The target is a PH domain-containing protein from Euteleostomi, possibly a single domain of it: MISQDESKSRPMMELRERLQPEVAELIRQQRLSRLCEGTCFRKSAARRRQDKFWYCRLSPNHKVLHYGDVEEFSQGQIPHDSLQEKLTVADIKALITGKDCPHMKEKGALRQNKDMLDLAFSILYESDEYLNFIAPDKHEYCIWTDGLNALLGKEMTSELTKSDMDTLVTMEIKLRLLDLENIQIPEAPPPIPKEPSNYDFVYDYTHCNLNC

The starting binder is a 125-residue nanobody: QVQLVESGGGSVQAGGSLRLSCAASGNTDSIRAMGWFRQGPGKEREGVASINLKSGRIYYTDSVKGRFTISQDNAKNTIYLQMNSLKPEDTAMYFCAGGKIPEVGRFDPEDADYWGRGTQVTVSS

Computed backbone of the complex, before any changes:
Amino acid sequence: MISQDESKSRPMMELRERLQPEVAELIRQQRLSRLCEGTCFRKSAARRRQDKFWYCRLSPNHKVLHYGDVEEFSQGQIPHDSLQEKLTVADIKALITGKDCPHMKEKGALRQNKDMLDLAFSILYESDEYLNFIAPDKHEYCIWTDGLNALLGKEMTSELTKSDMDTLVTMEIKLRLLDLENIQIPEAPPPIPKEPSNYDFVYDYTHCNLNC
Amino acid sequence: QVQLVESGGGSVQAGGSLRLSCAASGNTDSIRAMGWFRQGPGKEREGVASINLKSGRIYYTDSVKGRFTISQDNAKNTIYLQMNSLKPEDTAMYFCAGGKIPEVGRFDPEDADYWGRGTQVTVSS
Repeated sequence: MISQDESKSRPMMELRERLQPEVAELIRQQRLSRLCEGTCFRKSAARRRQDKFWYCRLSPNHKVLHYGDVEEFSQGQIPHDSLQEKLTVADIKALITGKDCPHMKEKGALRQNKDMLDLAFSILYESDEYLNFIAPDKHEYCIWTDGLNALLGKEMTSELTKSDMDTLVTMEIKLRLLDLENIQIPEAPPPIPKEPSNYDFVYDYTHCNLNC
Repeated sequence: QVQLVESGGGSVQAGGSLRLSCAASGNTDSIRAMGWFRQGPGKEREGVASINLKSGRIYYTDSVKGRFTISQDNAKNTIYLQMNSLKPEDTAMYFCAGGKIPEVGRFDPEDADYWGRGTQVTVSS
């Protein structure tokens, strides 16, 4: 239906640039919503003996991070009163990632497992204190670093955001081109060659399946 | 080299008081938090109280809240544990530990880089 050459033409590239701020705001809101659900993190320690866990979530008004110890891994549904620690978002000075994180600079923290560097981030806040994180996987790393950058008024630069941006902008362009080709809305004729996938413009990047 | 030396242990009757001290010596720049742990006969070592040496933020385990008070003297690189209203259940070897600031308020054994040798506290009924 729509060729890749048309999608890369000068007018299409200008449309892509105009759509990016709108799509970026949708992604930003999704990231903040995911932070409000919270994530179970492992405690970082110089010597790992036994997995210990803590949970962190953003308040619905986006002003406070709530966190605390949990006895075992949890996939959400943490009682509110079990998260007794707070960090005011306004007190956050910086997001630190990778080798610059204090917990990555300690002896023994990198016991031949370089994957921890790709999952490590820290929050620097007032009084030069740090809250240190190791994400459970790359997806949660991207969610949290994007969400923290969003709270700090900075661009979201994760690989997940780049993928979401490309997917959502491309889908919107295809829908606009389809609307131009189909001025009248008849019942669709059967000559469409292959049944594609579902077609979803909501902030659900797992359902971008318009293939022809 | 960092050394942690506990003192102030001993025997006391139930309801009595003791004050533990832990002095840190050597290159203490890497110590950002300190705390007290205890280990009773046949039990695992458990956290009792901890303090963030810069902010002064304090944590207590529930069984000692209201009875024990942790404090610090930064000029002497020393922390204290004032133990009041002692119970026989408080009988344990008490250890001082020092290390990094934990991700949450509780200072766990995994946060400790340095340990003292311990001081015995015995509470008789």

The site spans target strands bearing Trp54, Tyr67, Asp69, Glu85, Glu129 and Leu131, a basic loop from Lys43 to Lys52, and a helical patch around Glu106. The nanobody initially engages it mainly through CDR3. Numbering is sequential along each chain and follows no antibody scheme. All structures and outcomes described here are computed predictions, and none is an experimental measurement.

## Round 1: p.Asp111His

The replacement removes a CDR3 aspartate that has no stable contact with the target. The variant is predicted to bind worse, and Asp111 stays. No reliable binding pose emerges, so contacts cannot explain the loss.

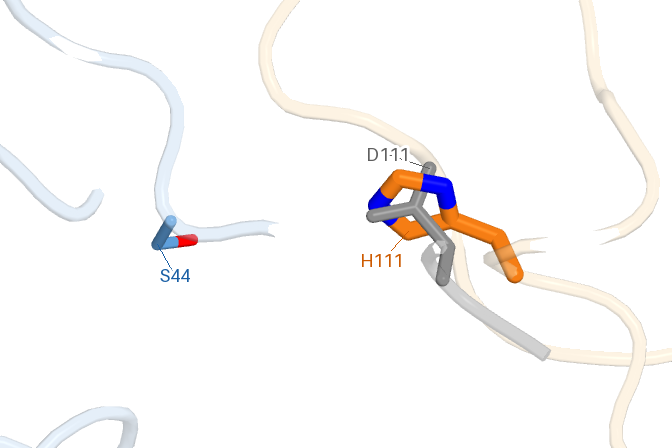
The p.Asp111His replacement beside target Ser44, with the old side chain gray, the new one orange and the target's residues blue. Each close-up shows one of several predicted models, with close polar atoms joined by dashes; only those that persist from model to model count as bonds in the text.

## Round 2: p.Asn52Arg

In CDR2, Asn52 only grazes target Glu129. The computed verdict on arginine is a gain, and this variant becomes the parent sequence. Arg52 makes no lasting contact itself, so the benefit is probably indirect: binder Val104 gains packing against target Leu131, and the backbones of Val104 and Arg106 gain hydrogen bonds to target Lys43 and Asp69, respectively.

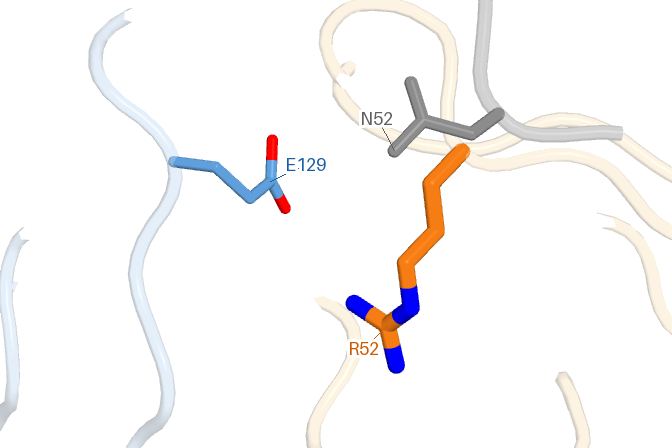
The p.Asn52Arg replacement with target Glu129.

## Round 3: p.Ser55Lys

Ser55 of CDR2 has no steady partner in the parent sequence. Under p.Ser55Lys, predicted affinity moves downward, and serine is retained. Lysine finds no partner either, despite the acidic residues nearby, and binder Val104 leaves target Leu131. The longer side chain may shift how the nanobody sits.

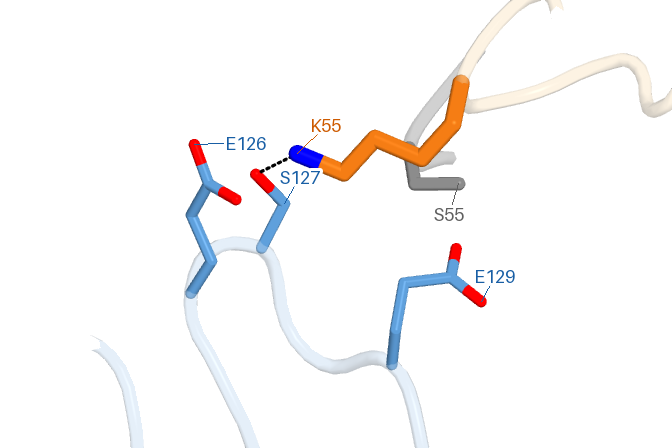
The p.Ser55Lys replacement with target Glu126, Ser127 and Glu129.

## Round 4: p.Arg57Lys/p.Lys100Arg/p.Asp113Ser

Arg57 of CDR2 brushes target Glu85, while Lys100 and Asp113 of CDR3 form salt bridges with target Glu106 and Arg47. Here the combination keeps modelled binding steady and is not adopted. Lys57 grazes target Tyr125, Arg100 hydrogen-bonds to target Ser44 and rests against Ala45, and Ser113 has no stable partner. New contacts may offset the lost bridges, but individual effects cannot be separated.

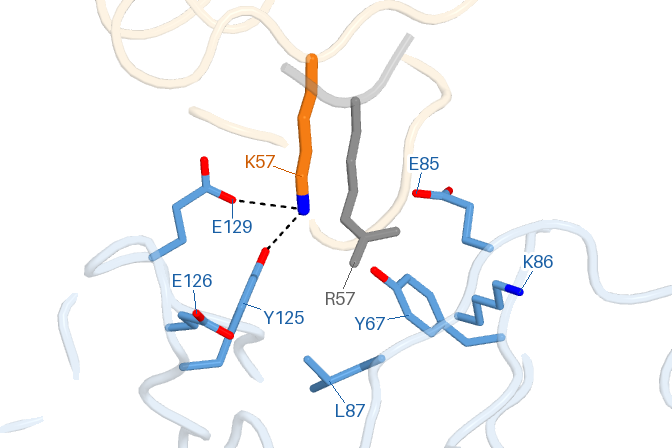
The p.Arg57Lys replacement with target residues including Glu85 and Tyr125.

## Round 5: p.Asp111Ile

In the current parent sequence, Asp111 forms a salt bridge with target Arg48. The isoleucine variant is expected to bind worse and is set aside. Ile111 makes no steady contact, and binder Val104 loses its hold on target Lys43, Tyr67 and Leu131. Since histidine also fared worse when no bridge was evident, aspartate may help maintain the shape of CDR3.

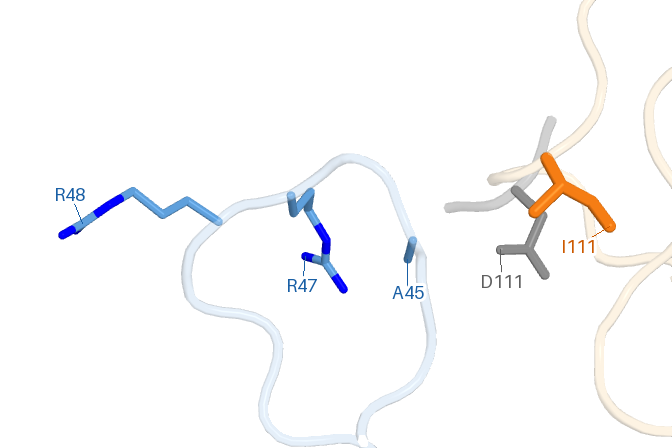
The p.Asp111Ile replacement with target Ala45, Arg47 and Arg48.

## Round 6: p.Ser55Trp

Binder Ser55, still without a stable contact, becomes tryptophan. The predicted verdict is a large loss, and serine remains. The complex cannot be modelled with confidence, although this result and that for lysine suggest limited room here.

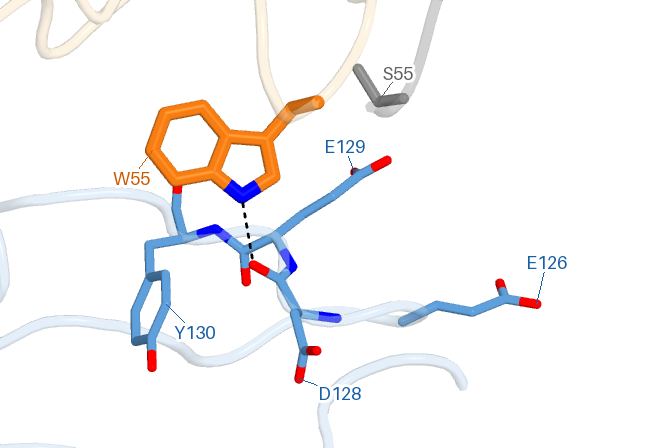
The p.Ser55Trp replacement with target Glu126, Asp128, Glu129 and Tyr130.

## Round 7: p.Val104Pro

Val104 of CDR3 lies against target Trp54, Tyr67 and Leu131, with its backbone hydrogen-bonded to Lys43. Under p.Val104Pro, computed affinity moves upward, and proline joins the parent sequence. It preserves all these contacts, while binder Glu103 gains packing against target Ala45. The ring plausibly suits the hydrophobic patch while restricting the loop to a shape ready for binding.

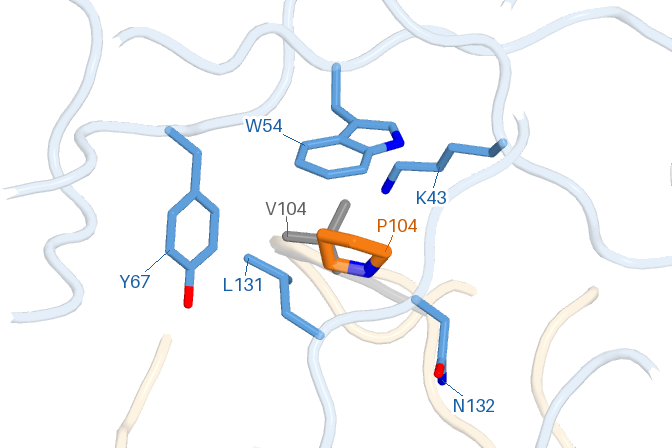
The p.Val104Pro replacement with target Lys43, Trp54, Tyr67 and Leu131.

## Round 8: p.Ser55Thr

Binder Ser55 now lightly touches target Ser127 and Glu129. Here threonine leaves predicted binding about steady and is not carried forward. It nestles against target Tyr125 and Glu129, and binder Arg32 gains a salt bridge as Lys100 loses one. The position apparently tolerates a small increase in size, unlike the larger ones tried earlier.

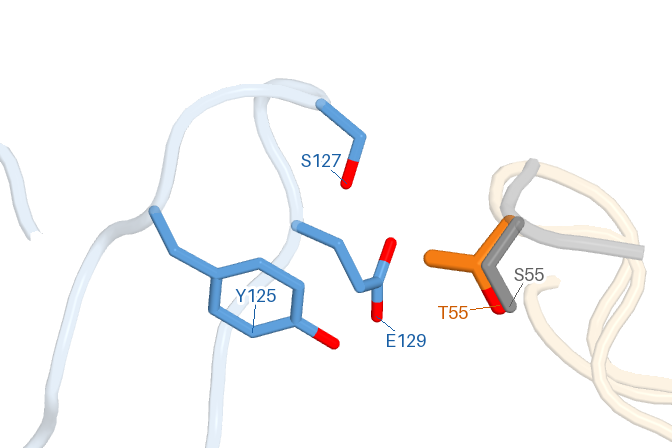
The p.Ser55Thr replacement with target Tyr125, Ser127 and Glu129.

## Round 9: p.Glu103Asn

Glu103 of CDR3 lies along target Lys43, Ser44 and Ala45, hydrogen-bonding to the latter two. The asparagine variant is predicted to bind better and becomes the parent sequence. Asn103 gives up Ala45 but keeps the other contacts, and the backbone of binder Arg106 gains a hydrogen bond to target Lys43. A shorter, neutral amide may let the two loops fit more closely.

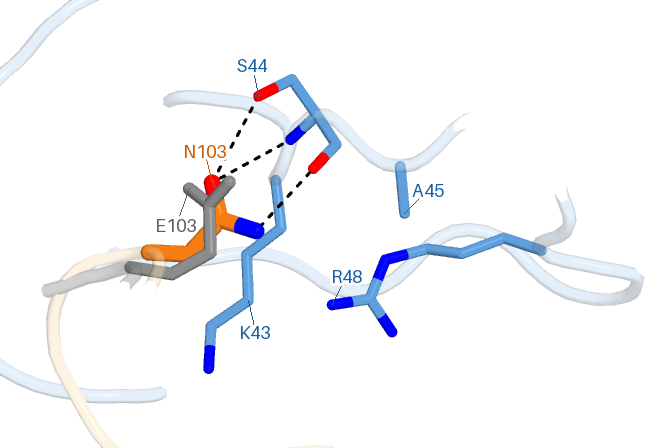
The p.Glu103Asn replacement with target Lys43, Ser44, Ala45 and Arg48.

## Round 10: p.Asp108Glu

Asp108 of CDR3 forms salt bridges with target Lys43, Arg48 and Lys52. The computed verdict on glutamate is neutral, leaving the parent sequence unchanged. Glu108 still pairs with the lysines, but loses Arg48 and approaches the like charge of target Asp69. Keeping the lysine bridges seems sufficient.

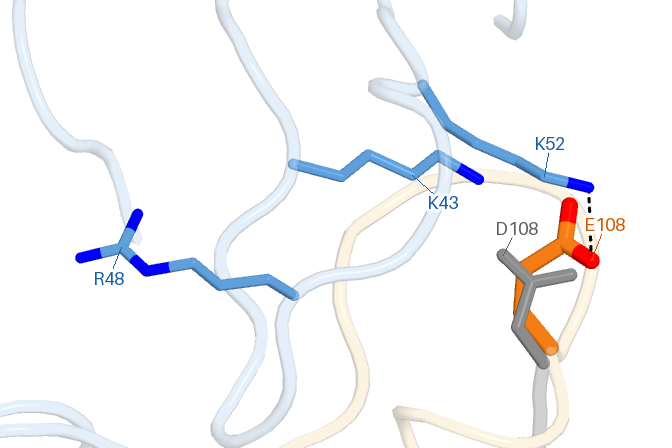
The p.Asp108Glu replacement with target Lys43, Arg48 and Lys52.

## Round 11: p.Lys54His

Lys54 of CDR2 rests against target Glu129. Under p.Lys54His, modelled affinity hardly moves, and lysine stays. Histidine touches the same residue, and because lysine formed no salt bridge, losing its charge probably costs little.

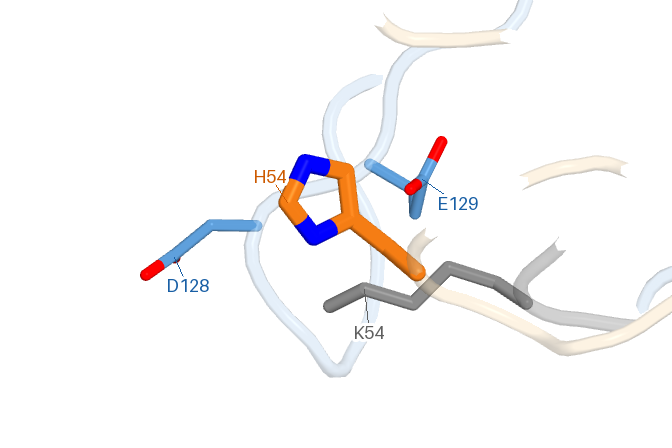
The p.Lys54His replacement with target Asp128 and Glu129.

## Round 12: p.Lys100Asn

Binder Lys100 forms a salt bridge with Glu106 on the target's helical patch. Here asparagine keeps predicted binding level and is not adopted. Asn100 scarcely reaches Glu106, while binder Arg32 gains contact with target Tyr130. As in round 4, the bridge appears dispensable or readily compensated.

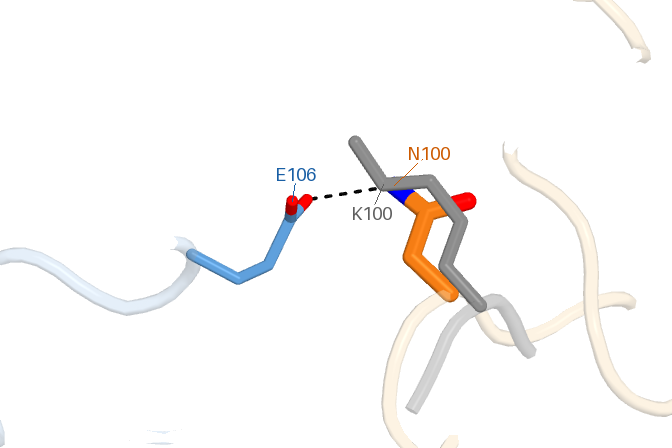
The p.Lys100Asn replacement with target Glu106.

## Round 13: p.Pro104Ala

Binder Pro104 sits against target Trp54, Tyr67 and Leu131, and its backbone accepts a hydrogen bond from Lys43. The alanine variant is predicted to bind far worse, so proline is kept. Ala104 reaches the aromatic residues but loses Leu131 and the hydrogen bond, and binder Tyr59, Ile101 and Asn103 also shed contacts. A smaller, more flexible residue probably underfills the patch and loosens the surrounding interface.

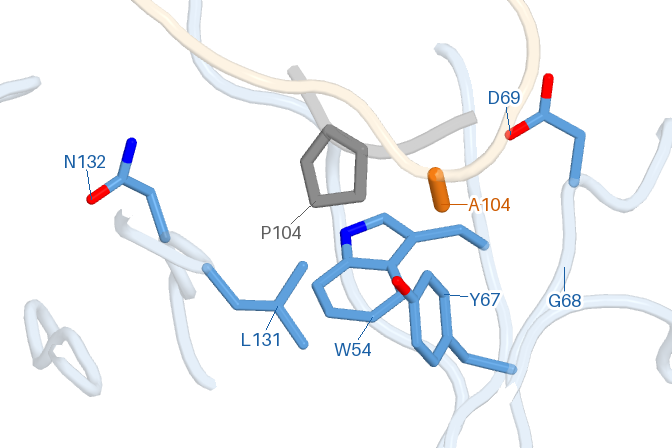
The p.Pro104Ala replacement with target residues including Trp54, Tyr67 and Leu131.

## Round 14: p.Arg32His

Arg32 of CDR1 forms a salt bridge with target Glu129 and a hydrogen bond to the backbone of Asp128. The modelled verdict on histidine is a loss, and arginine remains. His32 only skims Glu129, presumably lacking the reach and positive charge to engage this acidic patch.

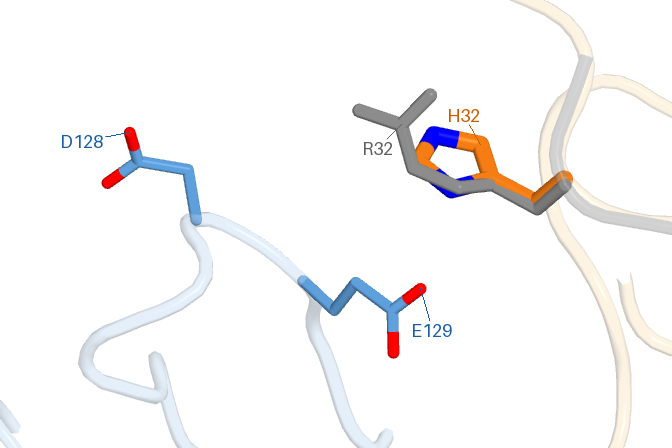
The p.Arg32His replacement with target Asp128 and Glu129.

## Round 15: p.Lys54Arg/p.Arg57His/p.Asp108Glu

In the parent sequence, Lys54 touches target Glu129, Arg57 forms a salt bridge with target Glu85, and Asp108 pairs with target Lys43, Arg48 and Lys52. Under the combined replacements, predicted affinity moves upward, and all three are adopted. Arg54 forms salt bridges with target Asp128 and Glu129, His57 touches Glu85 without a bridge, and Glu108 behaves as in round 10. The backbone of binder Gly105 also gains a hydrogen bond to Glu85. The new bridges offer a plausible explanation, since p.Asp108Glu alone was neutral, but neither CDR2 replacement is tested separately and the gain belongs to the set.

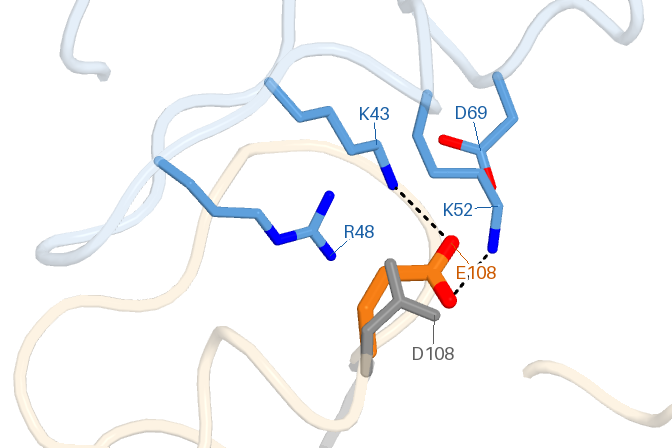
The p.Asp108Glu replacement with target Lys43, Arg48, Lys52 and Asp69.

## The resulting design and the target's preferences

The best design carries p.Asn52Arg/p.Lys54Arg/p.Arg57His/p.Glu103Asn/p.Val104Pro/p.Asp108Glu. It is predicted to bind far better than the starting nanobody, with a confidently modelled interface.

Its sequence is: QVQLVESGGGSVQAGGSLRLSCAASGNTDSIRAMGWFRQGPGKEREGVASIRLRSGHIYYTDSVKGRFTISQDNAKNTIYLQMNSLKPEDTAMYFCAGGKIPNPGRFEPEDADYWGRGTQVTVSS

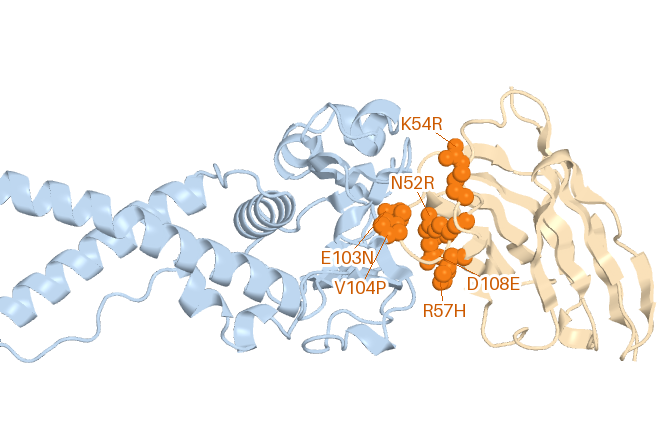
The final complex, with the target pale blue, the binder pale orange and side chains that differ from the start as orange spheres.

The predictions favor a CDR3 anchored by proline at binder position 104, against target Trp54, Tyr67 and Leu131. Beside it, they favor a short amide at 103 to hydrogen-bond with target Ser44, and accept either acidic residue at 108 facing target Lys43 and Lys52. Binder Arg106 and Glu110 add salt bridges to target Asp69 and Arg48, while Tyr59 meets target Glu85 and Ile101 the helical patch, although none of these four is varied.

At target Asp128 and Glu129, the models favor long, positive side chains: arginine at binder position 32 and, less certainly, at 54. Arginine at 52 also helps, apparently indirectly, whereas the charge at 100 seems optional. The predictions argue against bulky residues at 55, alanine at 104, histidine at 32, and exchanging Asp111 for histidine or isoleucine.